User: The target is a CARD domain-containing protein from Pseudocrenilabrinae.

Target sequence: FAGASVAKNHFVDERRSKLIQRVSNITPILDDLLQKDFIDEEVYADIRAHKTSQEKMRNLLSHIVKDGDTSKEAFYQVLRKHQKMLIENLIQNSTK

Starting nanobody, numbered sequentially along the chain: EVQLVESGGGLVQAGGSLRLSCVASGIILSSTVMAWYRQPPGNERDWVATIHLDYIAYADSVKGRFTVSRDNAKNTLYLQMNSLEPEDTATYYCWDTDNKIWGQGTLVTVSS

Modelled complex:
Amino acid sequence: FAGASVAKNHFVDERRSKLIQRVSNITPILDDLLQKDFIDEEVYADIRAHKTSQEKMRNLLSHIVKDGDTSKEAFYQVLRKHQKMLIENLIQNSTK
Amino acid sequence: EVQLVESGGGLVQAGGSLRLSCVASGIILSSTVMAWYRQPPGNERDWVATIHLDYIAYADSVKGRFTVSRDNAKNTLYLQMNSLEPEDTATYYCWDTDNKIWGQGTLVTVSS
């Protein structure tokens, strides 16, 4: 087993804290995820009930990560759609 | 007008290797976010890997065994698959995330 250049963790895992701190307008993201059936109405309502964007994002991430890698990738693409400039910035800061 | 054509699938024994190719026309691969997905028989498409600029990510089930690369001169995306297992049996698709275009797929069958 050669352990060196192992594939990086998914963007959603690698940038968790920055997503929590920097994504302030969560509602369009939640709407898109609901329409694509990545979250259901119960989860949607639960997340919207939190008072801060930070808590909304923490709870959304908890649901996404539990659902596995395909859900993480779907969420990443929804983030790219709604938060394009932030996501491009976070990718550039992680490259050499 | 944008087209993605996968090739390189086939029958392989467990432990073997295959390299898949996805040739693009109508777009420049380096300017878009590309991904590989796979659809096992009777199942939904599962994400395998994404490449965006220097960012590359893999699903946990393929990390260390699969490698994505891109040849910009040939406008071709590759998926090198090593240490194949019967669970890797699926139709593999390349996906242009920004233009929302699927290729036709290439079947990989891994026998024990």

Reply: The structures and effects discussed here all come from prediction, and no binding has been measured.

User: The first mutant swaps the binder's V to S at position 33, M to T at 34, L to E at 53 and K to Q at 100. Indicate whether this raises, lowers or preserves binding.

Reply: It raises predicted binding, and becomes the running best. S33 in CDR1 rests against the target's R80, as valine did, while position 34 stays out of contact. E53 in CDR2 lands near the target's like-charged E88, and Q100 in CDR3 grazes K36.

The pose also shifts. The binder's Y37 gains a hydrogen bond to Q77, its H52 trades one to Y76 for bonds to R80 and E88, and its K63 leaves A7. The new bonds may explain the gain, but no single swap can be credited.

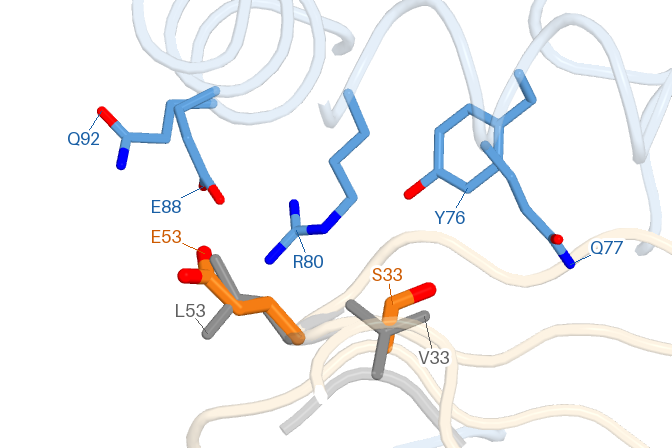
V to S at 33 and L to E at 53 near the target's Y76, R80 and E88, with old side chains gray, new ones orange and target residues blue. Dashes in these pictures mark polar contacts in a single prediction; the description keeps to bonds found in a majority of the models.

User: Would one anticipate weaker binding than the running best with Y to F at position 55 and Y to R at 58?

Reply: Yes, much weaker binding is predicted. The binder's Y55, in CDR2, hydrogen-bonds to the backbone of the target's F11 and lies against F11 and I91. Phenylalanine keeps that packing and adds A7 and E14, but lacks the hydroxyl for the bond. R58 only brushes V6, and the binder's W47 loses its packing on T70. The missing hydroxyl is a plausible cause, though not an isolated one.

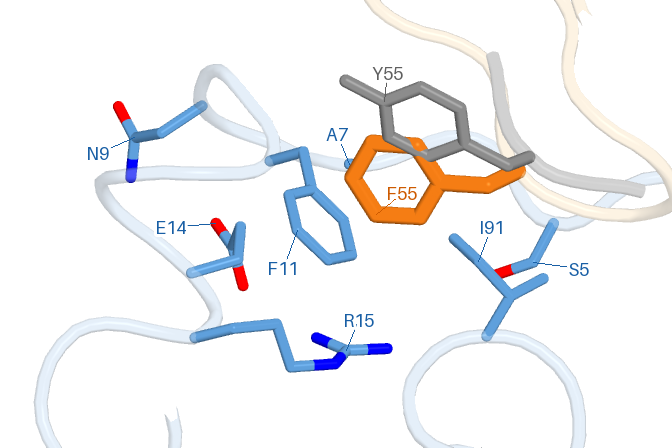
Y to F at 55 near the target's A7, F11, E14 and I91.

User: Does combining S to R at position 33, Y to W at 55, A to L at 59 and T to E at 97 tend to improve or spoil binding?

Reply: It is predicted to spoil it badly, with no reliable pose emerging. Every swap enlarges a contacting residue: S33 meets the target's R80, Y55 meets F11, A59 meets D69 and T97 meets Q77. Crowding or charge repulsion from R80 could contribute, but neither can be confirmed.

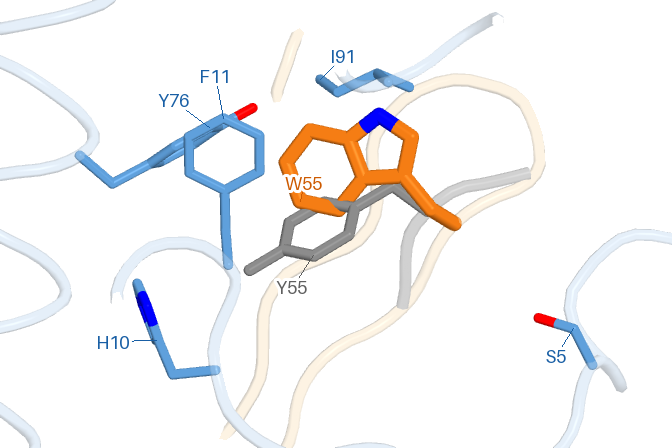
Y to W at 55, laid onto the earlier pose, near the target's H10, F11, Y76 and I91.

User: What happens to binding with H to R at position 52, Y to P at 55, A to L at 57 and Y to W at 58?

Reply: Predicted binding falls sharply, and the placement becomes uncertain. Among these CDR2 residues, H52 bonds to the target's R80 and E88, A57 skims H10, and Y58 has no stable contact. Arginine would bring positive charge beside R80, and proline would remove the ring and hydroxyl that engage F11. Either might be damaging.

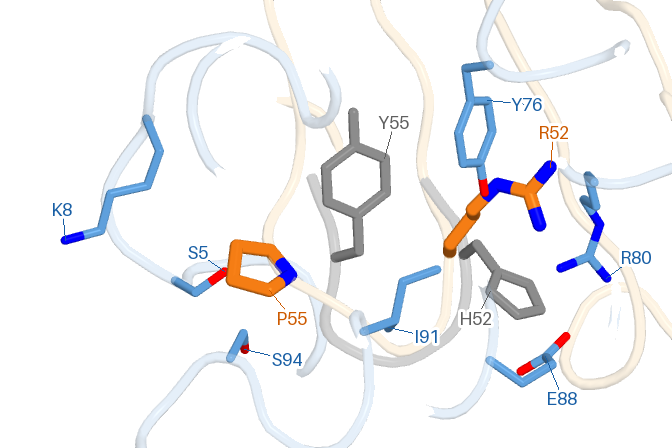
H to R at 52 and Y to P at 55, laid onto the earlier pose, near the target's Y76, R80, E88 and I91.

User: Should one expect weaker binding from I to F at position 51, Y to R at 55, Y to F at 58 and D to S at 98?

Reply: Yes, far weaker binding is expected, without a dependable pose. The binder's I51 and Y58 have no lasting target contacts, but Y55 engages F11, and D98 in CDR3 forms a salt bridge with the target's R80. Losing the aromatic ring and the negative charge together is a likely explanation.

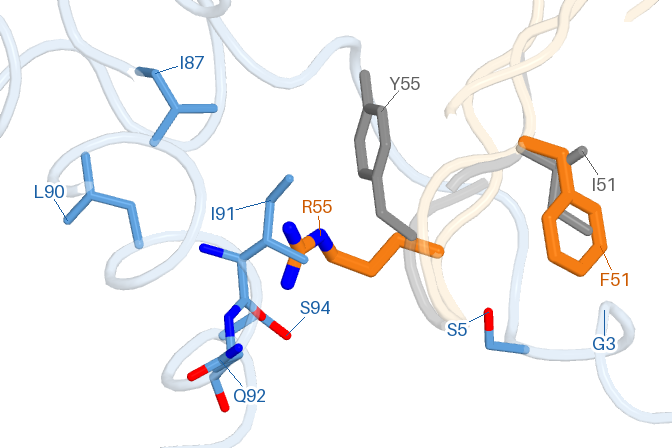
Y to R at 55 and I to F at 51, laid onto the earlier pose, near the target's I87, L90 and I91.

User: Is E to L at position 53, on its own, likely to help or hurt?

Reply: It is predicted to help greatly, and this mutant becomes the running best. The binder's glutamate sat near the target's E88, whereas leucine settles against I91 and Q92. The gain probably combines relief from repulsion with new nonpolar contact. This restores the starting residue, suggesting that the first mutant improved despite its glutamate.

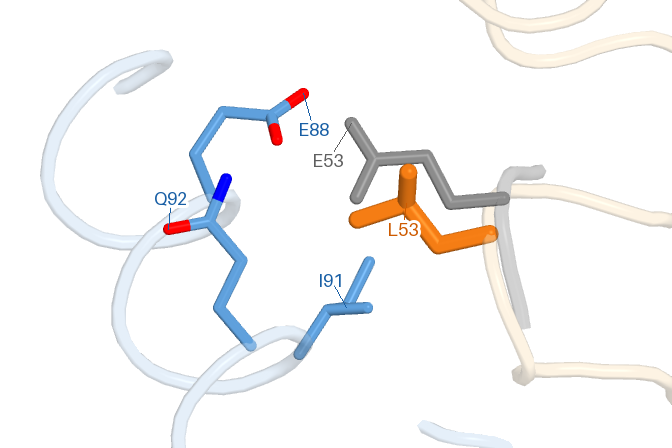
E to L at 53 near the target's E88, I91 and Q92.

User: Indicate the effect on binding of L to I at position 53, Y to T at 58, W to L at 95 and D to W at 98.

Reply: They lower predicted binding steeply and leave the pose unresolved. The binder's W95, in CDR3, hydrogen-bonds to the target's Q77, which a leucine side chain cannot do, and tryptophan at 98 cannot keep the salt bridge to R80. The swaps also alter the residue against I91 and Q92 and the light touch of Y58 on V6 and A7, so the cause may be shared.

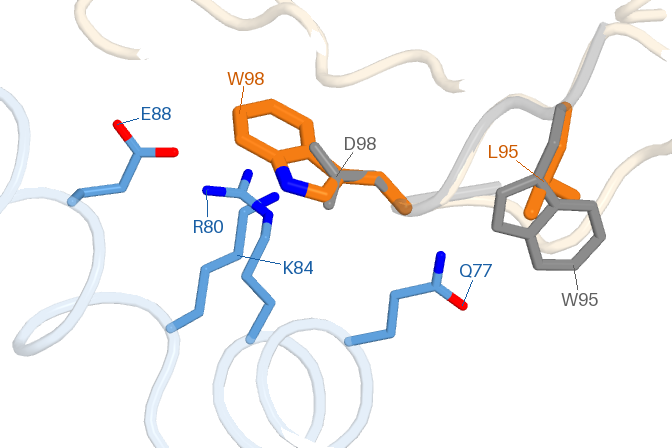
D to W at 98 and W to L at 95, laid onto the earlier pose, near the target's Q77, R80, K84 and E88.

User: Would one anticipate weaker binding from Y to W at position 55 with D to E at 98?

Reply: Yes, the prediction is much weaker binding, with no trustworthy pose. Both swaps keep their chemical class but add size. Tryptophan lacks the hydroxyl that bonds to the target's F11 backbone and may fit poorly against F11 and Y76. Glutamate keeps the charge for R80, but its extra length could misplace it, with the target's E88 nearby.

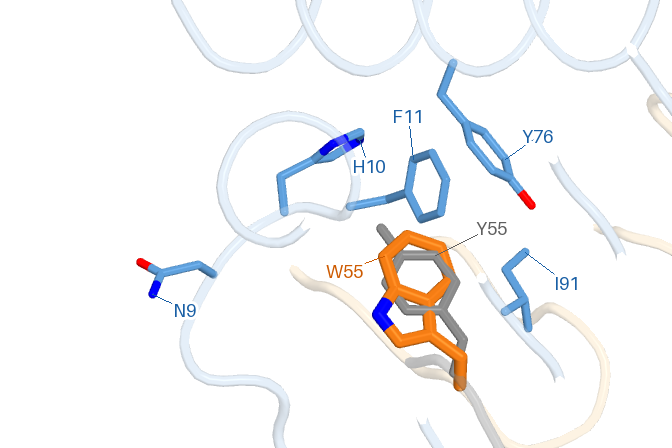
Y to W at 55, laid onto the earlier pose, near the target's H10, F11, Y76 and I91.

User: Does L to F at position 53 tend to improve or spoil binding?

Reply: It spoils predicted binding by a wide margin. Leucine touches the target's I91 and Q92, while phenylalanine keeps only Q92. Being nonpolar is apparently not enough here, and the rigid ring may fit less well than a branched chain.

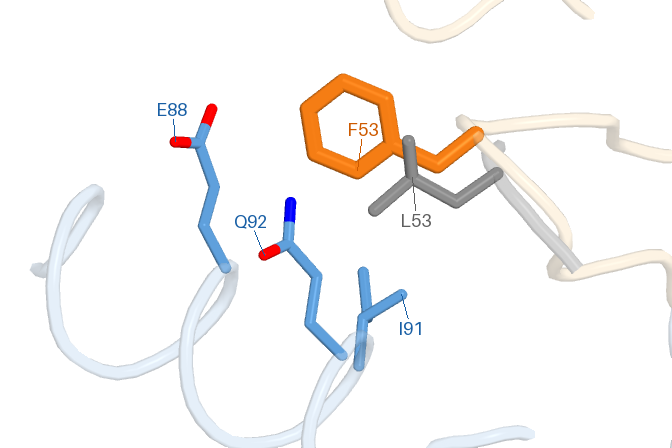
L to F at 53 near the target's E88, I91 and Q92.

User: Does S to Q at position 33 raise, lower or preserve binding?

Reply: It lowers it considerably in the prediction. In the running best, serine hydrogen-bonds to the target's Y76 and rests on R80. Glutamine keeps both, adding a bond to Q77 and packing on Y76. However, the binder's H52 loses E88 and I91, and its W47 loses packing on T70. The longer side chain seems to gain local contacts by unseating the rest of the interface.

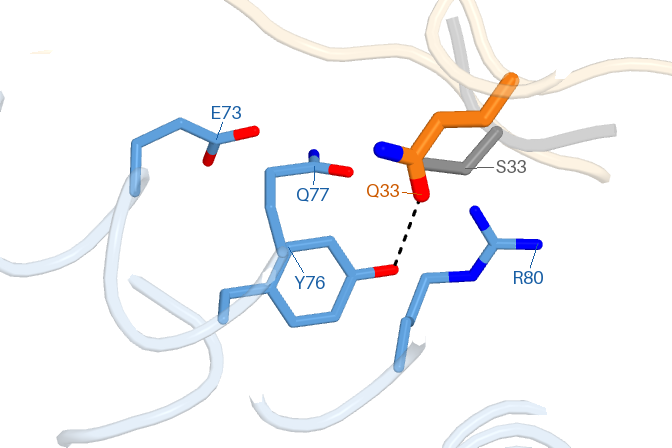
S to Q at 33 near the target's E73, Y76, Q77 and R80.

User: Would one anticipate weaker binding with H to F at position 52 and I to M at 56?

Reply: No, better binding is predicted, and both swaps enter the running best. F52 gives up histidine's hydrogen bond to the target's E88 but lies against R80 as well as E88 and I91. Its ring plausibly suits the nonpolar stretches of those side chains. M56 only grazes K8, and the backbone bond from position 56 to A7 is gone.

Elsewhere, the binder's Y55 gains I91 as L53 loses it, and K63 loses a bond to the K8 backbone. The contacts point toward F52, but the swaps are not separated.

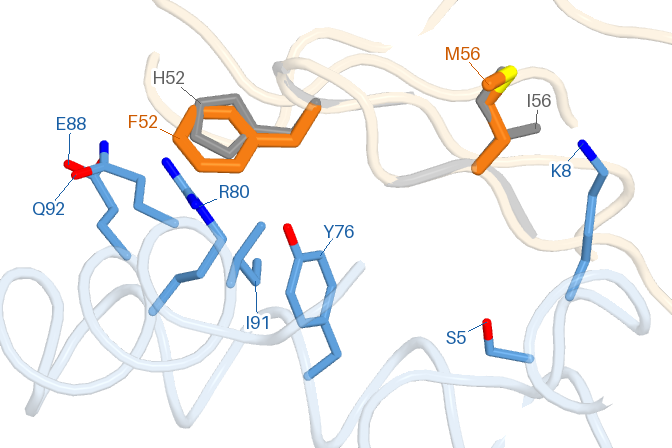
H to F at 52 and I to M at 56 near the target's K8, R80, E88 and I91.

User: Do Y to W at position 58, A to N at 59, T to H at 97 and D to W at 98 help or harm binding?

Reply: They are predicted to harm it severely, and no convincing pose is found. The binder's D98 now forms salt bridges with the target's R80 and K84, which tryptophan cannot replace. Larger residues at 59 and 97 may also crowd D69 and Q77. Y58 has no regular contact to lose.

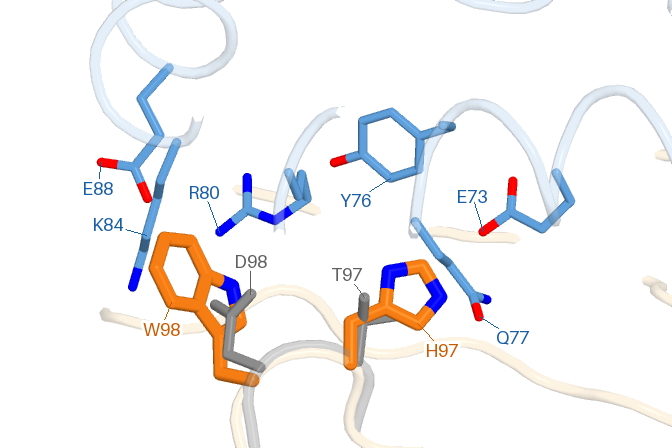
D to W at 98 and T to H at 97, laid onto the earlier pose, near the target's Q77, R80, K84 and E88.

User: Indicate what A to V at position 57 does to binding.

Reply: It lowers predicted binding drastically, leaving no settled pose. The binder's alanine sits against the target's H10. That such a small addition does so much suggests there is little spare room, consistent with the earlier mutant carrying leucine here.

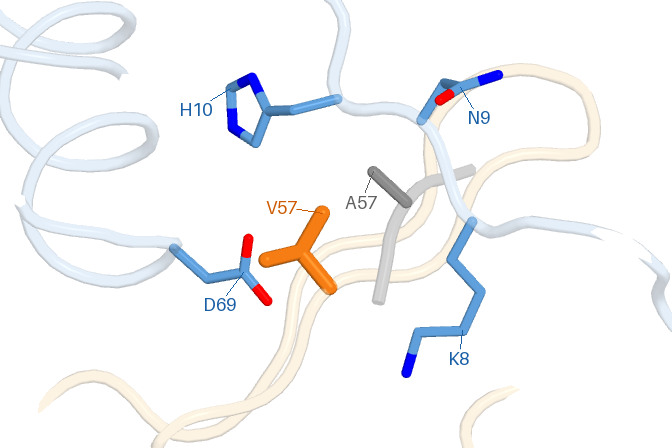
A to V at 57, laid onto the earlier pose, near the target's K8, N9, H10 and D69.

User: Should one expect weaker binding from S to T at position 33, F to S at 52, Y to W at 55 and D to E at 98?

Reply: Yes, far weaker binding is expected, and the pose is uncertain. Serine at 52 removes the ring covering the target's R80, E88 and I91, and threonine adds bulk beside Y76. The swaps at 55 and 98 already fared badly as a pair, so little can be inferred about the others.

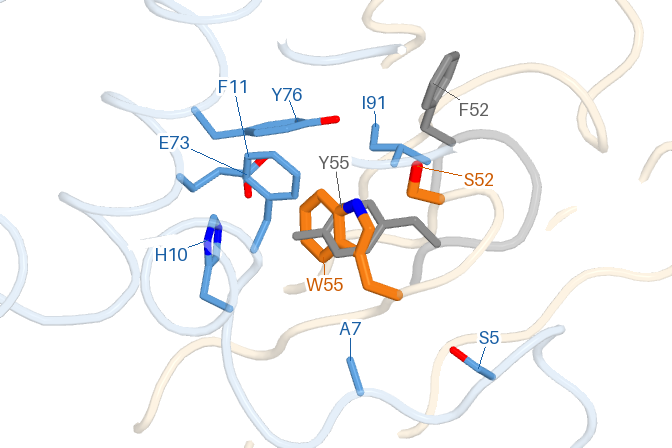
Y to W at 55 and F to S at 52, laid onto the earlier pose, near the target's H10, F11, Y76 and I91.

User: Do S to E at position 31, F to H at 52, M to I at 56 and Q to K at 100 tend to improve or spoil binding?

Reply: They spoil predicted binding markedly. H52 bonds to the target's R80 but lacks phenylalanine's contacts with E88 and I91, and I56 no longer reaches K8. The binder's S33 switches its bond from Y76 to Q77, Y37 loses Q77, and L53 loses Q92. Positions 31 and 100 make no steady contact either way. Since H52 and I56 served in earlier running bests, their return may not explain the whole drop.

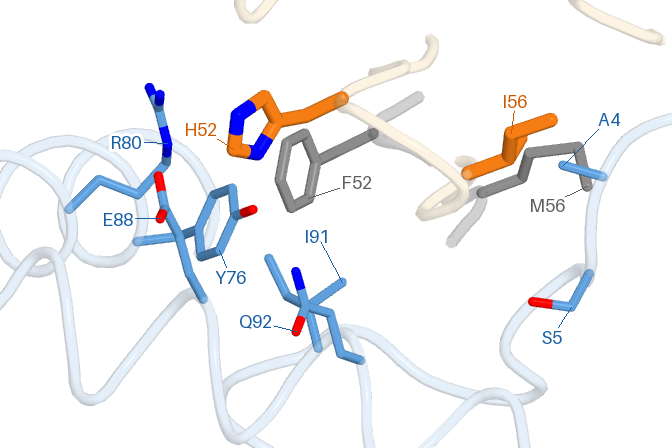
F to H at 52 and M to I at 56 near the target's Y76, R80, E88, I91 and Q92.

User: Does D to P at position 54 with Y to F at 55 raise, lower or preserve binding?

Reply: It lowers predicted binding substantially. The binder's D54 only brushed the target's K96, while proline meets I91. F55 keeps F11 and I91 and adds S94, but loses Y76 and the bond to the F11 backbone. The binder's D98 gains packing on R80, and L53 leaves Q92. Both mutants with F55 lose that backbone bond, suggesting it matters, although proline may also distort the loop.

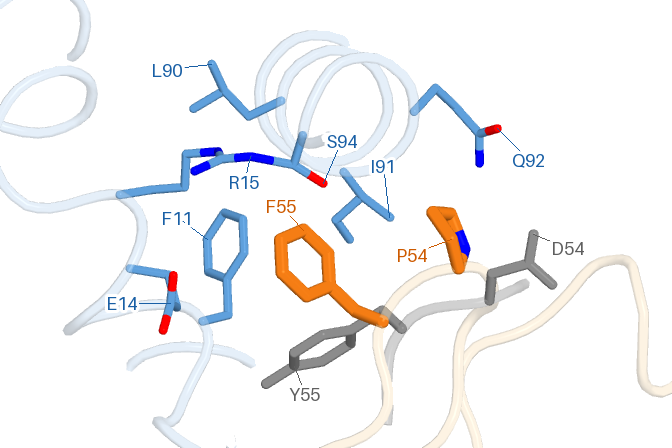
Y to F at 55 and D to P at 54 near the target's F11, I91, Q92 and S94.

User: Which design is best overall, and what does this target want?

Reply: The best is the mutant that introduced F52 and M56. It also carries S33, T34 and Q100, with L53 restored, and has a confidently modelled interface and far better predicted binding than the start.

Final sequence: EVQLVESGGGLVQAGGSLRLSCVASGIILSSTSTAWYRQPPGNERDWVATIFLDYMAYADSVKGRFTVSRDNAKNTLYLQMNSLEPEDTATYYCWDTDNQIWGQGTLVTVSS

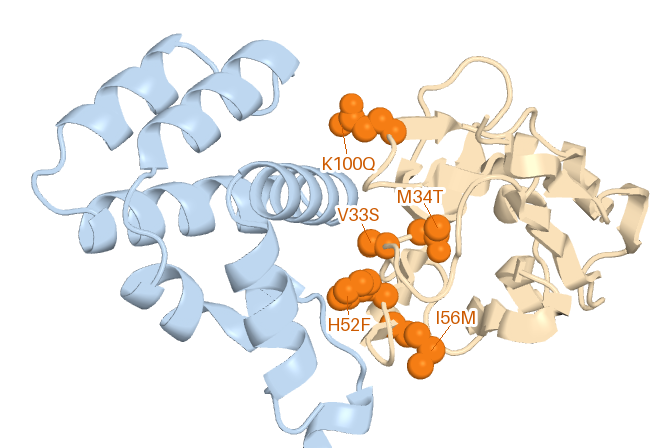
The final complex, with the target pale blue, the binder pale orange and side chains that differ from the start as orange spheres.

The predictions favor a largely nonpolar CDR2 against the target's helical face: phenylalanine at 52 over R80, E88 and I91, leucine at 53 beside Q92, and tyrosine at 55 bonding to the F11 backbone. They favor small residues at 33 and 57, with serine bonding to Y76 and alanine against H10.

Around these, the favored design keeps D98 paired with the target's R80 and K84, and Y37, W95 and T97 on Q77. Its W47, T50, A59 and D60 hold the patch around D69, T70 and E73.

The clearest things to avoid are glutamate or phenylalanine at 53, glutamine at 33 and valine at 57. Replacing Y55 or D98 also looks unfavorable, though that evidence comes only from combined swaps.